The target was a YdcF family protein from Macrococcus.

Target sequence: MRNNYLSEFIFIEHIPEPADIILIPGSTEIALAKKALELYRKRYADCILISGGYNKKLAYKQTEAGFLAEYLYENGISPSAIYLDHFAQNTQQNAEFSKNICNKNNLGIKKVIIICKNYHAKRVILSYQKYFCNDCKFIIIPVVDSRNISKSTWESTDKGKALVYSEIEKIKKYFNQYPNC

Starting nanobody, numbered sequentially along the chain: QVQLVESGGGSVQAGGSLRLSCAASGQKYRFRYMGWFRQAPGKEREGVAALNTESGTTYYADSVKGRFTVSLDNAKNTVYLQMNSLKPEDTALYYCAAFYHNTDEPLLPMFYSYWGQGTQVTVSA

Backbone model:
Amino acid sequence: MRNNYLSEFIFIEHIPEPADIILIPGSTEIALAKKALELYRKRYADCILISGGYNKKLAYKQTEAGFLAEYLYENGISPSAIYLDHFAQNTQQNAEFSKNICNKNNLGIKKVIIICKNYHAKRVILSYQKYFCNDCKFIIIPVVDSRNISKSTWESTDKGKALVYSEIEKIKKYFNQYPNC
Amino acid sequence: QVQLVESGGGSVQAGGSLRLSCAASGQKYRFRYMGWFRQAPGKEREGVAALNTESGTTYYADSVKGRFTVSLDNAKNTVYLQMNSLKPEDTALYYCAAFYHNTDEPLLPMFYSYWGQGTQVTVSA
């Protein structure tokens, strides 16, 4: 049985449009940086903020933010266009610490692009709405990560089901929100 | 492609001196910080010394203050570590590292994007 309401609840995607900044809740997924490079080169934003702290899968105590930023530097994006949060350990902290960096740098933020893993999209929006103001417009640009889970395929594998149900449970726990039946 | 190449490691007796060099190449932008880290077997990598390339400000771990001096030759894109009065506890693999952004904590490895392969320093009693 297809769970179309779960798919629509979790897998949010928008059409790119020019914005004040690209925000990336970090992980080790390089597809996040590749999408950011694409949108930056197409002039969708003039700066990028990457948030993500220590990750044991990365060498030399490197942070997720540093790891993704390295890809951007090597592809010609100036460090002056990039802001980094090296401390966040979860999605709530990604949002909070990104907002703090925007404030510290006097970035007037009204429209944001958020690049995130596709199955993470709903929780990312809810987390960022908590810390960015209500009049901010969020443009969600998802990527498919190395697990190859998508809106159309997640129900066909145990891995996809586990990830989506885990996201639903976190959204219920942290935000008291439920998919419509 | 950024490369950091260390040289100058070796074996010395306690009280001796060594000078490490790290030549940087391939960077598209000026690094904000360049620094030296070390890792002894079974220990975590720790900051030894760092330099802000713009201000010239230097930073040292307490364990090396007064004995080690970090410096930069901008014309050669080379950072140096002069190590004097070496002790057996200075024995480690020494890494050069660099990154582009400001920090209040330039001796923390988590901020550094680029790393060399390391050069061994061995200090015998």

All structures and outcomes here are computed predictions, untested in the laboratory.

The first round changed the binder's Y to M at position 29 and Y to N at position 114, which was expected to weaken binding greatly. In CDR1, Y29 had hydrogen-bonded to the backbone of target G76 and S78 and rested against I77, S78 and P79. In CDR3, Y114 had lain against target E70 and Y73 and hydrogen-bonded to E74. The variant could not be placed reliably on the target, and either lost ring might have been responsible.

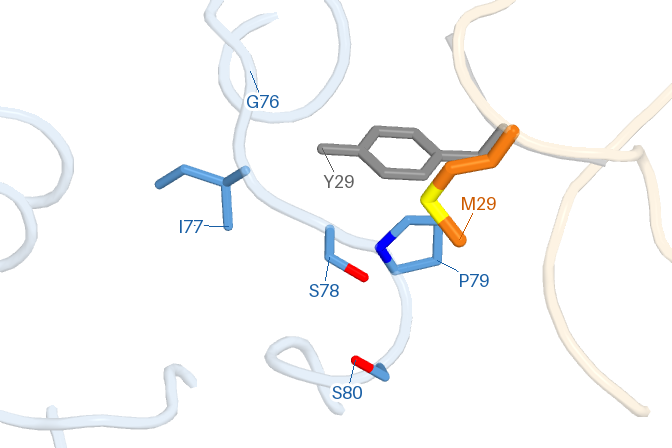
Y to M at position 29, overlaid on the earlier pose near target G76 to S80, with the old side chain gray, the new one orange and the target blue. Only one of the repeated predictions is pictured each time, with dashes for its possible hydrogen bonds; the text follows the consensus of the predictions, so the two can differ.

Modeling of the second round suggested that, upon mutation of M to N at position 110, the binder lost affinity. In CDR3, M110 had nestled against target T63, H86 and F87, whereas N110 only grazed Y54, K61, T63 and H86. A short, polar amide probably covered this patch less well, despite a new backbone hydrogen bond from binder R45 to target Y60.

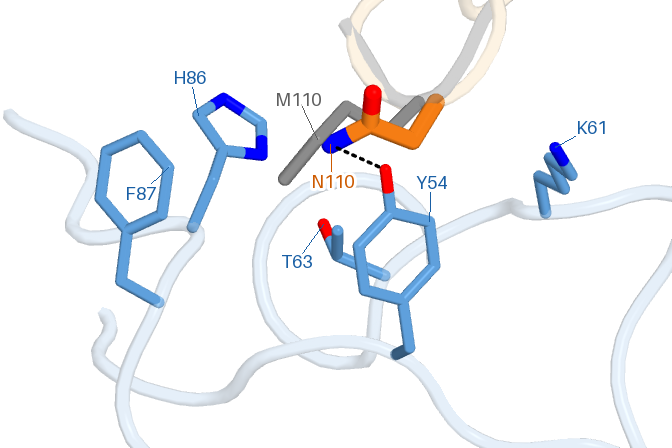
M to N at position 110, with target Y54, K61, T63, H86 and F87.

The third round combined Y to V at position 100 with P to L at position 109, and the predicted effect on binding was strongly negative. Within CDR3, Y100 had pressed against target Y73 and P79, while P109 had only brushed Y60 and K61. No dependable pose emerged. Losing the ring's surface or the proline's rigidity could each have mattered.

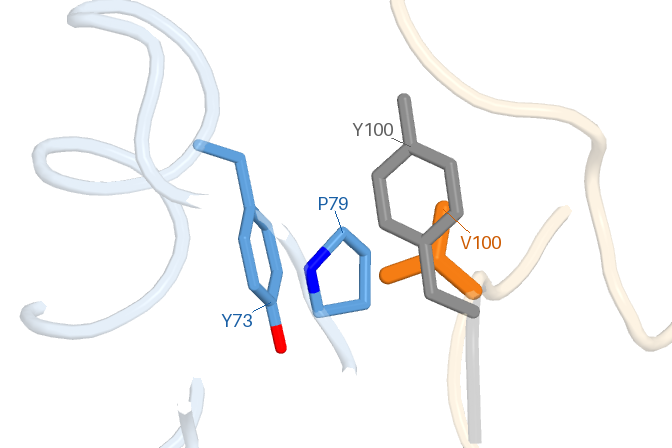
Y to V at position 100, with target Y73 and P79.

The fourth round changed K to R at position 28, and the modeled hold on the target was firmer than the starting design's. This CDR1 residue kept its hydrogen bond to the backbone of target E74 and added contact with G76, plausibly because arginine's flat tip offers more surface. The variant became the working design.

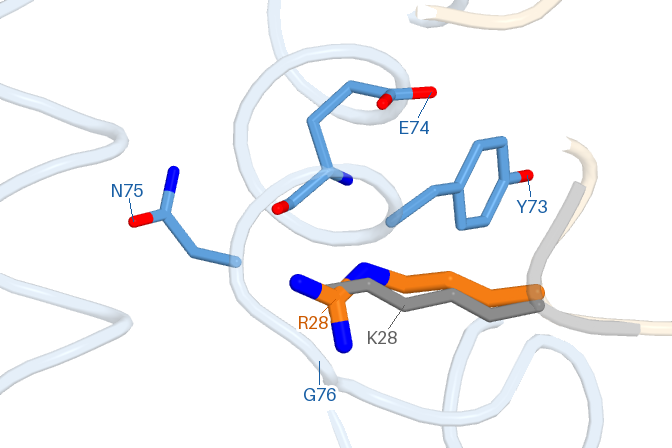
K to R at position 28, with target Y73, E74, N75 and G76.

In the fifth round, mutation of Y to W at position 100 severely undermined the predicted interaction. Tyrosine had fitted against target Y73 and P79, but tryptophan gave no trustworthy pose, suggesting that aromatic character alone was not enough.

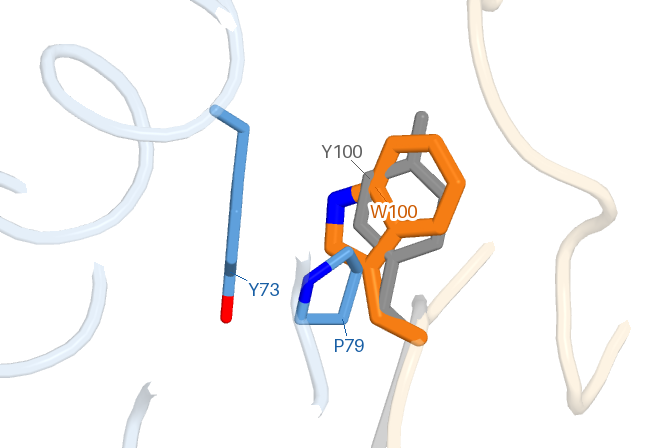
Y to W at position 100, with target Y73 and P79.

The sixth round, H to T at position 101 with F to V at position 111, was expected to weaken binding. In CDR3, H101 had hydrogen-bonded to target Y73 and touched P79, I82 and L84, while the smaller T101 reached only P79. V111 kept phenylalanine's contact with target H86 but not with F87. Binder L108 picked up F87 and binder D104 formed a salt bridge with target K104, but binder R28 and M110 lost their packing against G76 and H86, respectively.

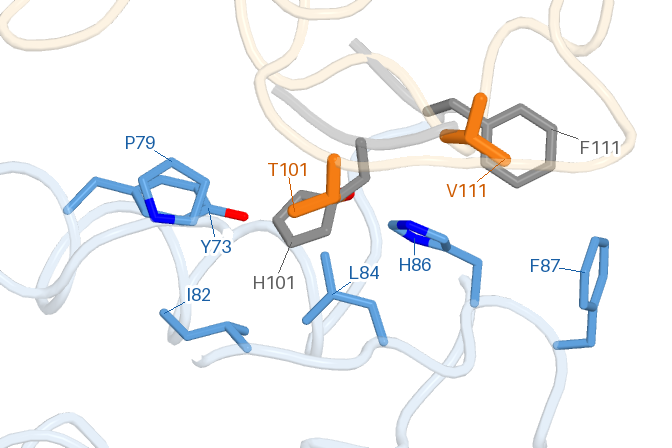
H to T at position 101 and F to V at position 111, with target Y73, P79, I82, L84, H86 and F87.

Modeling of the seventh round suggested that, with F to V at position 111 and S to V at position 113, the binder gained affinity. In CDR3, S113 had hardly reached target E70 and Y73, whereas the nonpolar V113 sat against both. V111 again touched only H86, binder L108 covered F87, and binder M110 traded packing on H86 for a backbone hydrogen bond to it. Both mutations were carried forward. Since V111 was tolerated here, suspicion for the previous round's loss fell on T101, though it was never tested alone.

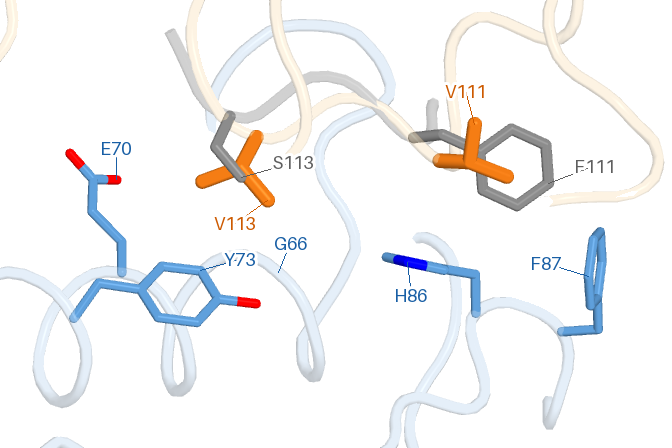
S to V at position 113 and F to V at position 111, with target G66, E70, Y73, H86 and F87.

The eighth round changed Y to F at position 29, with a positive predicted effect on binding. Removing the hydroxyl cost the hydrogen bonds then made to the backbone of target G76 and I77, but the ring now touched Y73 and G76 as well as I77, S78 and P79. A close nonpolar fit apparently mattered more than those bonds. F29 joined the working design.

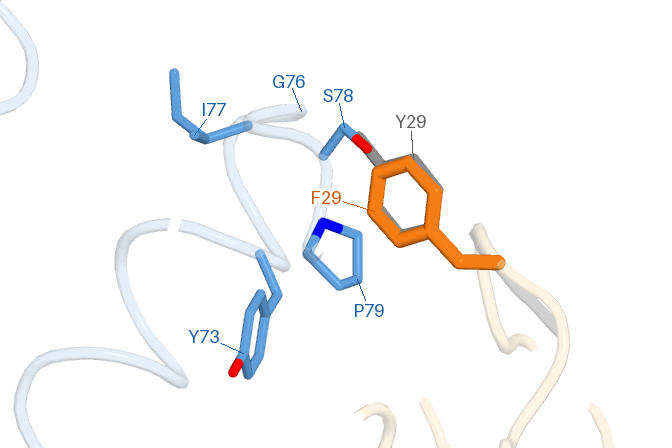
Y to F at position 29, with target Y73 and G76 to P79.

The ninth round paired F to L at position 29 with V to N at position 111, and the modeled hold was much looser than the working design's. No reliable pose was found. Leucine lacked the flat ring that had spanned target Y73 and G76 to P79, and asparagine replaced a nonpolar contact with H86, so either could have contributed.

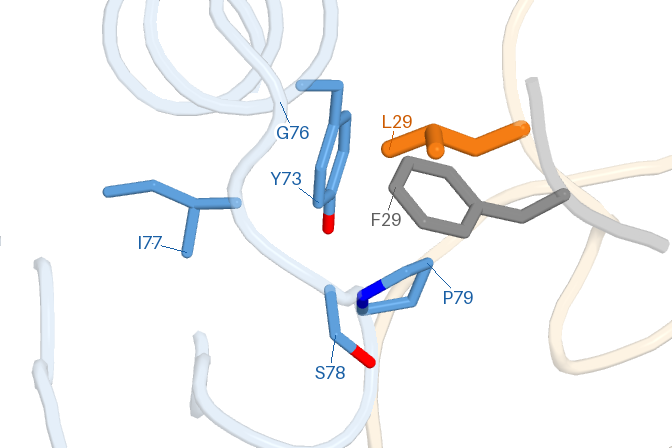
F to L at position 29, with target Y73 and G76 to P79.

In the tenth round, Y to L at position 100 and M to Q at position 110 badly undermined the predicted interaction. Yet L100 still touched target Y73 and P79, and Q110 kept methionine's contacts with T63, F87 and H86 while adding Y54. Binder P109 lost contact with target K61, but the contacts did little to explain so large a drop.

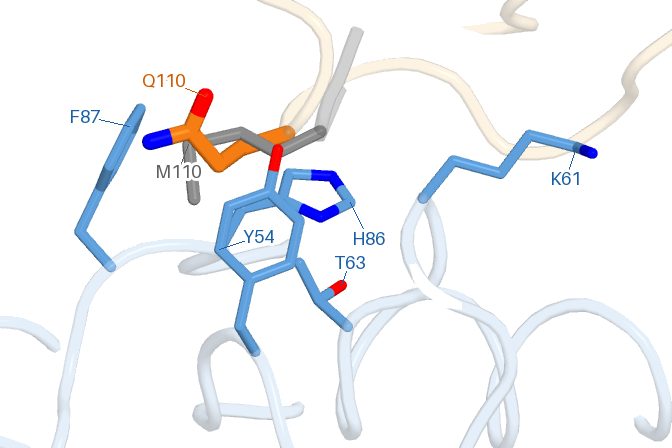
M to Q at position 110, with target Y54, K61, T63, H86 and F87.

The eleventh round, R to Y at position 28 with Y to N at position 114, was expected to weaken binding. Both original residues had hydrogen-bonded to target E74, and neither replacement held any lasting contact. The binder shifted, with its Y100 and H101 reaching target S80 and its F29 leaving Y73, G76 and I77. The two bonds to E74 had probably helped fix its orientation.

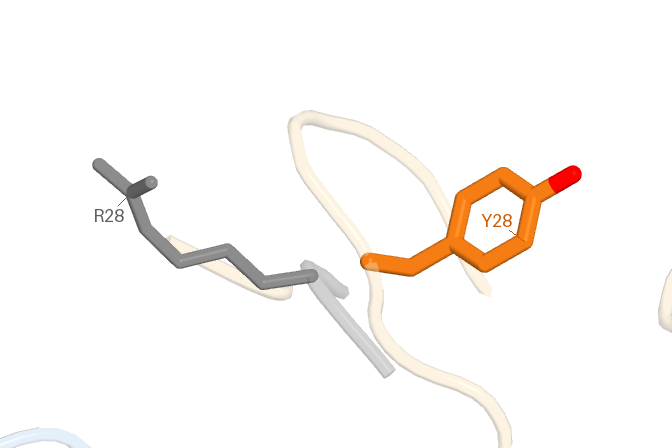
R to Y at position 28, with the earlier binder overlaid on the new pose and no target residue near enough to draw.

Modeling of the twelfth round suggested that, upon mutation of Y to W at position 100 in the updated working design, the binder lost much affinity. This time tryptophan did settle against target Y73 and P79, and binder H101 gained a hydrogen bond to the P79 backbone. However, binder F29 lost contact with Y73, hinting that the larger ring disturbed a surface shared by both loops.

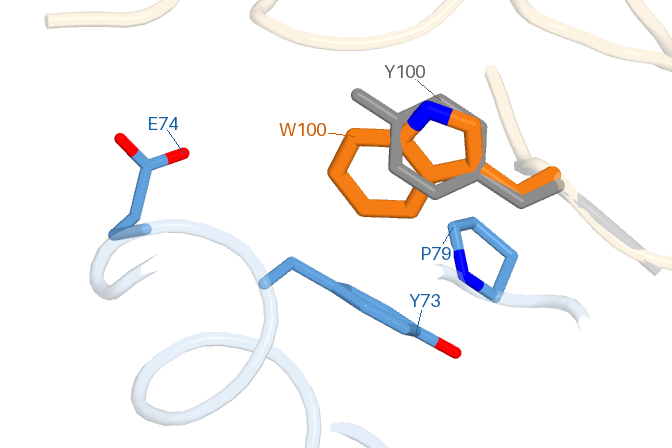
Y to W at position 100, with target Y73, E74 and P79.

The thirteenth round combined F to M at position 29 with Y to H at position 114, and the predicted effect was strongly negative. F29 had covered target Y73 and G76 to P79, and Y114 had engaged E70 and E74. The variant had no credible pose, perhaps because methionine was too flexible or histidine too short.

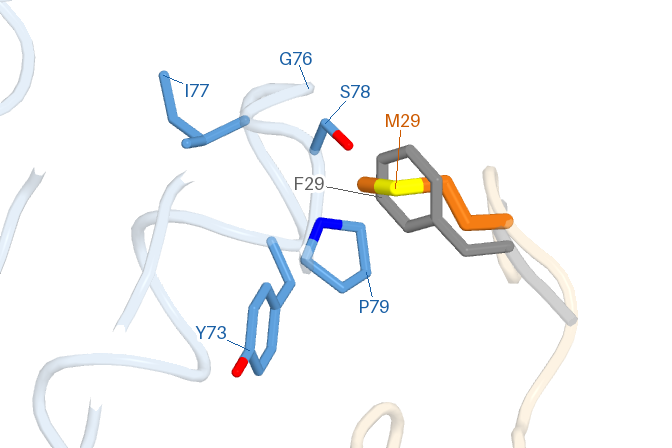
F to M at position 29, with target Y73 and G76 to P79.

The fourteenth round changed D to E at position 104, and the modeled hold was about as firm as the working design's. The binder's D104, in CDR3, had formed a salt bridge with target K104, while the longer E104 found no stable partner. That bridge evidently contributed little. The mutation was not retained.

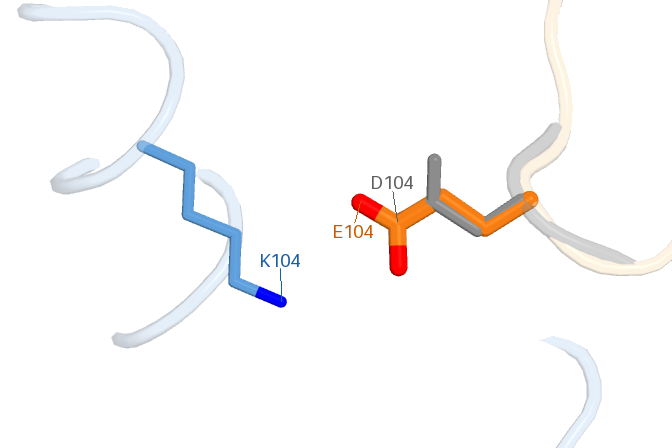
D to E at binder position 104, with target K104.

In the fifteenth round, V to N at position 111 and Y to I at position 114 greatly undermined the predicted interaction. N111 only skimmed target H86, and I114 kept neither tyrosine's contact with E70 nor its hydrogen bond to E74, which an isoleucine side chain cannot make. The disruption spread: binder R28, P109 and M110 lost packing against target E74, K61 and T63, respectively, although M110 gained Y54.

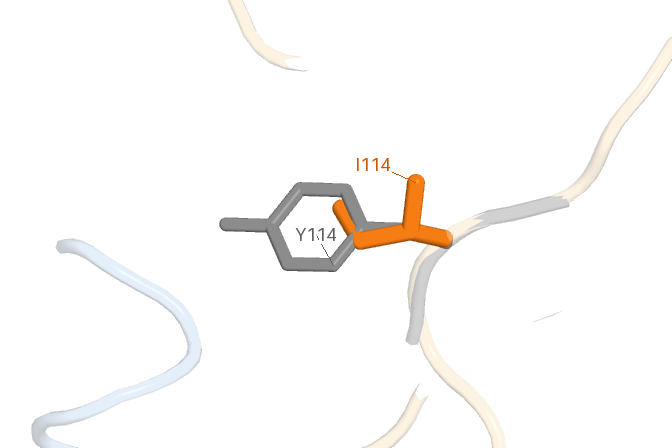
Y to I at position 114, with the earlier binder overlaid on the new pose and no target residue near enough to draw.

The sixteenth round, F to T at position 99 with D to E at position 104, was expected to improve binding. Neither residue at position 99, in CDR3, consistently touched the target, and E104 again gave up the salt bridge. Binder V113 gained contact with target G66. Because E104 alone had been neutral, T99 was the likelier cause, perhaps by letting the loop settle differently. Both mutations entered the working design.

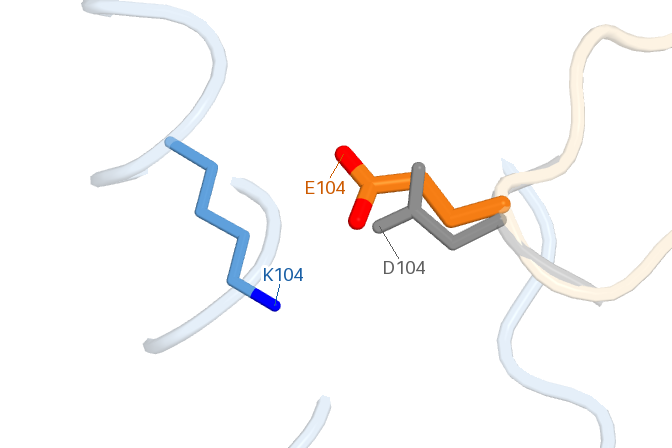
D to E at binder position 104, with target K104.

Modeling of the seventeenth round suggested that, upon mutation of Y to R at position 100, the binder lost much affinity. No convincing pose remained. A flexible, charged side chain was presumably a poor substitute for tyrosine against the rings of target Y73 and P79.

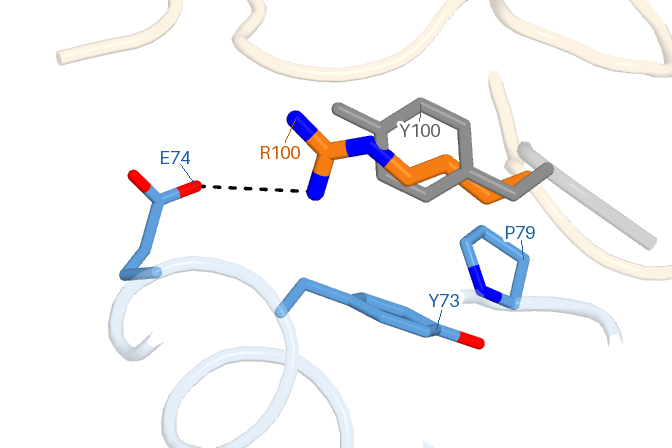
Y to R at position 100, with target Y73, E74 and P79.

The best design came from the sixteenth round and carried R28, F29, T99, E104, V111 and V113. It was predicted to bind far better than the starting nanobody, with a confidently modeled interface.

Final sequence: QVQLVESGGGSVQAGGSLRLSCAASGQRFRFRYMGWFRQAPGKEREGVAALNTESGTTYYADSVKGRFTVSLDNAKNTVYLQMNSLKPEDTALYYCAATYHNTEEPLLPMVYVYWGQGTQVTVSA

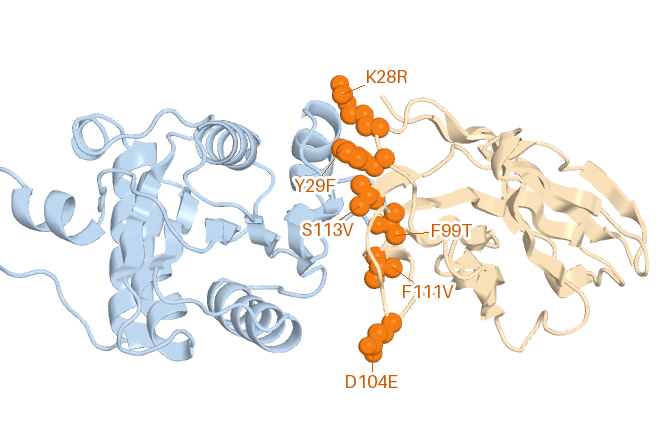
The final complex, with the target pale blue, the binder pale orange and the mutated side chains as orange spheres.

Overall, the predictions favored close-fitting rings around target Y73 and P79: phenylalanine at binder position 29, tyrosine at 100 and, less certainly, histidine at 101. Along the target helix bearing G66, E70 and E74, they favored a small nonpolar residue at 113, tyrosine at 114 and arginine at 28, the last two hydrogen-bonding to E74. The patch at target T63, H86 and F87 suited nonpolar side chains, namely binder L108, M110 and V111. Binder framework residues Q39, E44 and R45, never varied, completed the interface at target Y60 and K61.

The predictions argued most clearly against tryptophan or arginine at binder position 100 and asparagine at 110. Removing the ring at 29 or 100, replacing Y114 and placing asparagine at 111 also fared poorly, though some of that evidence came only from paired mutations. The salt bridge to target K104 appeared dispensable.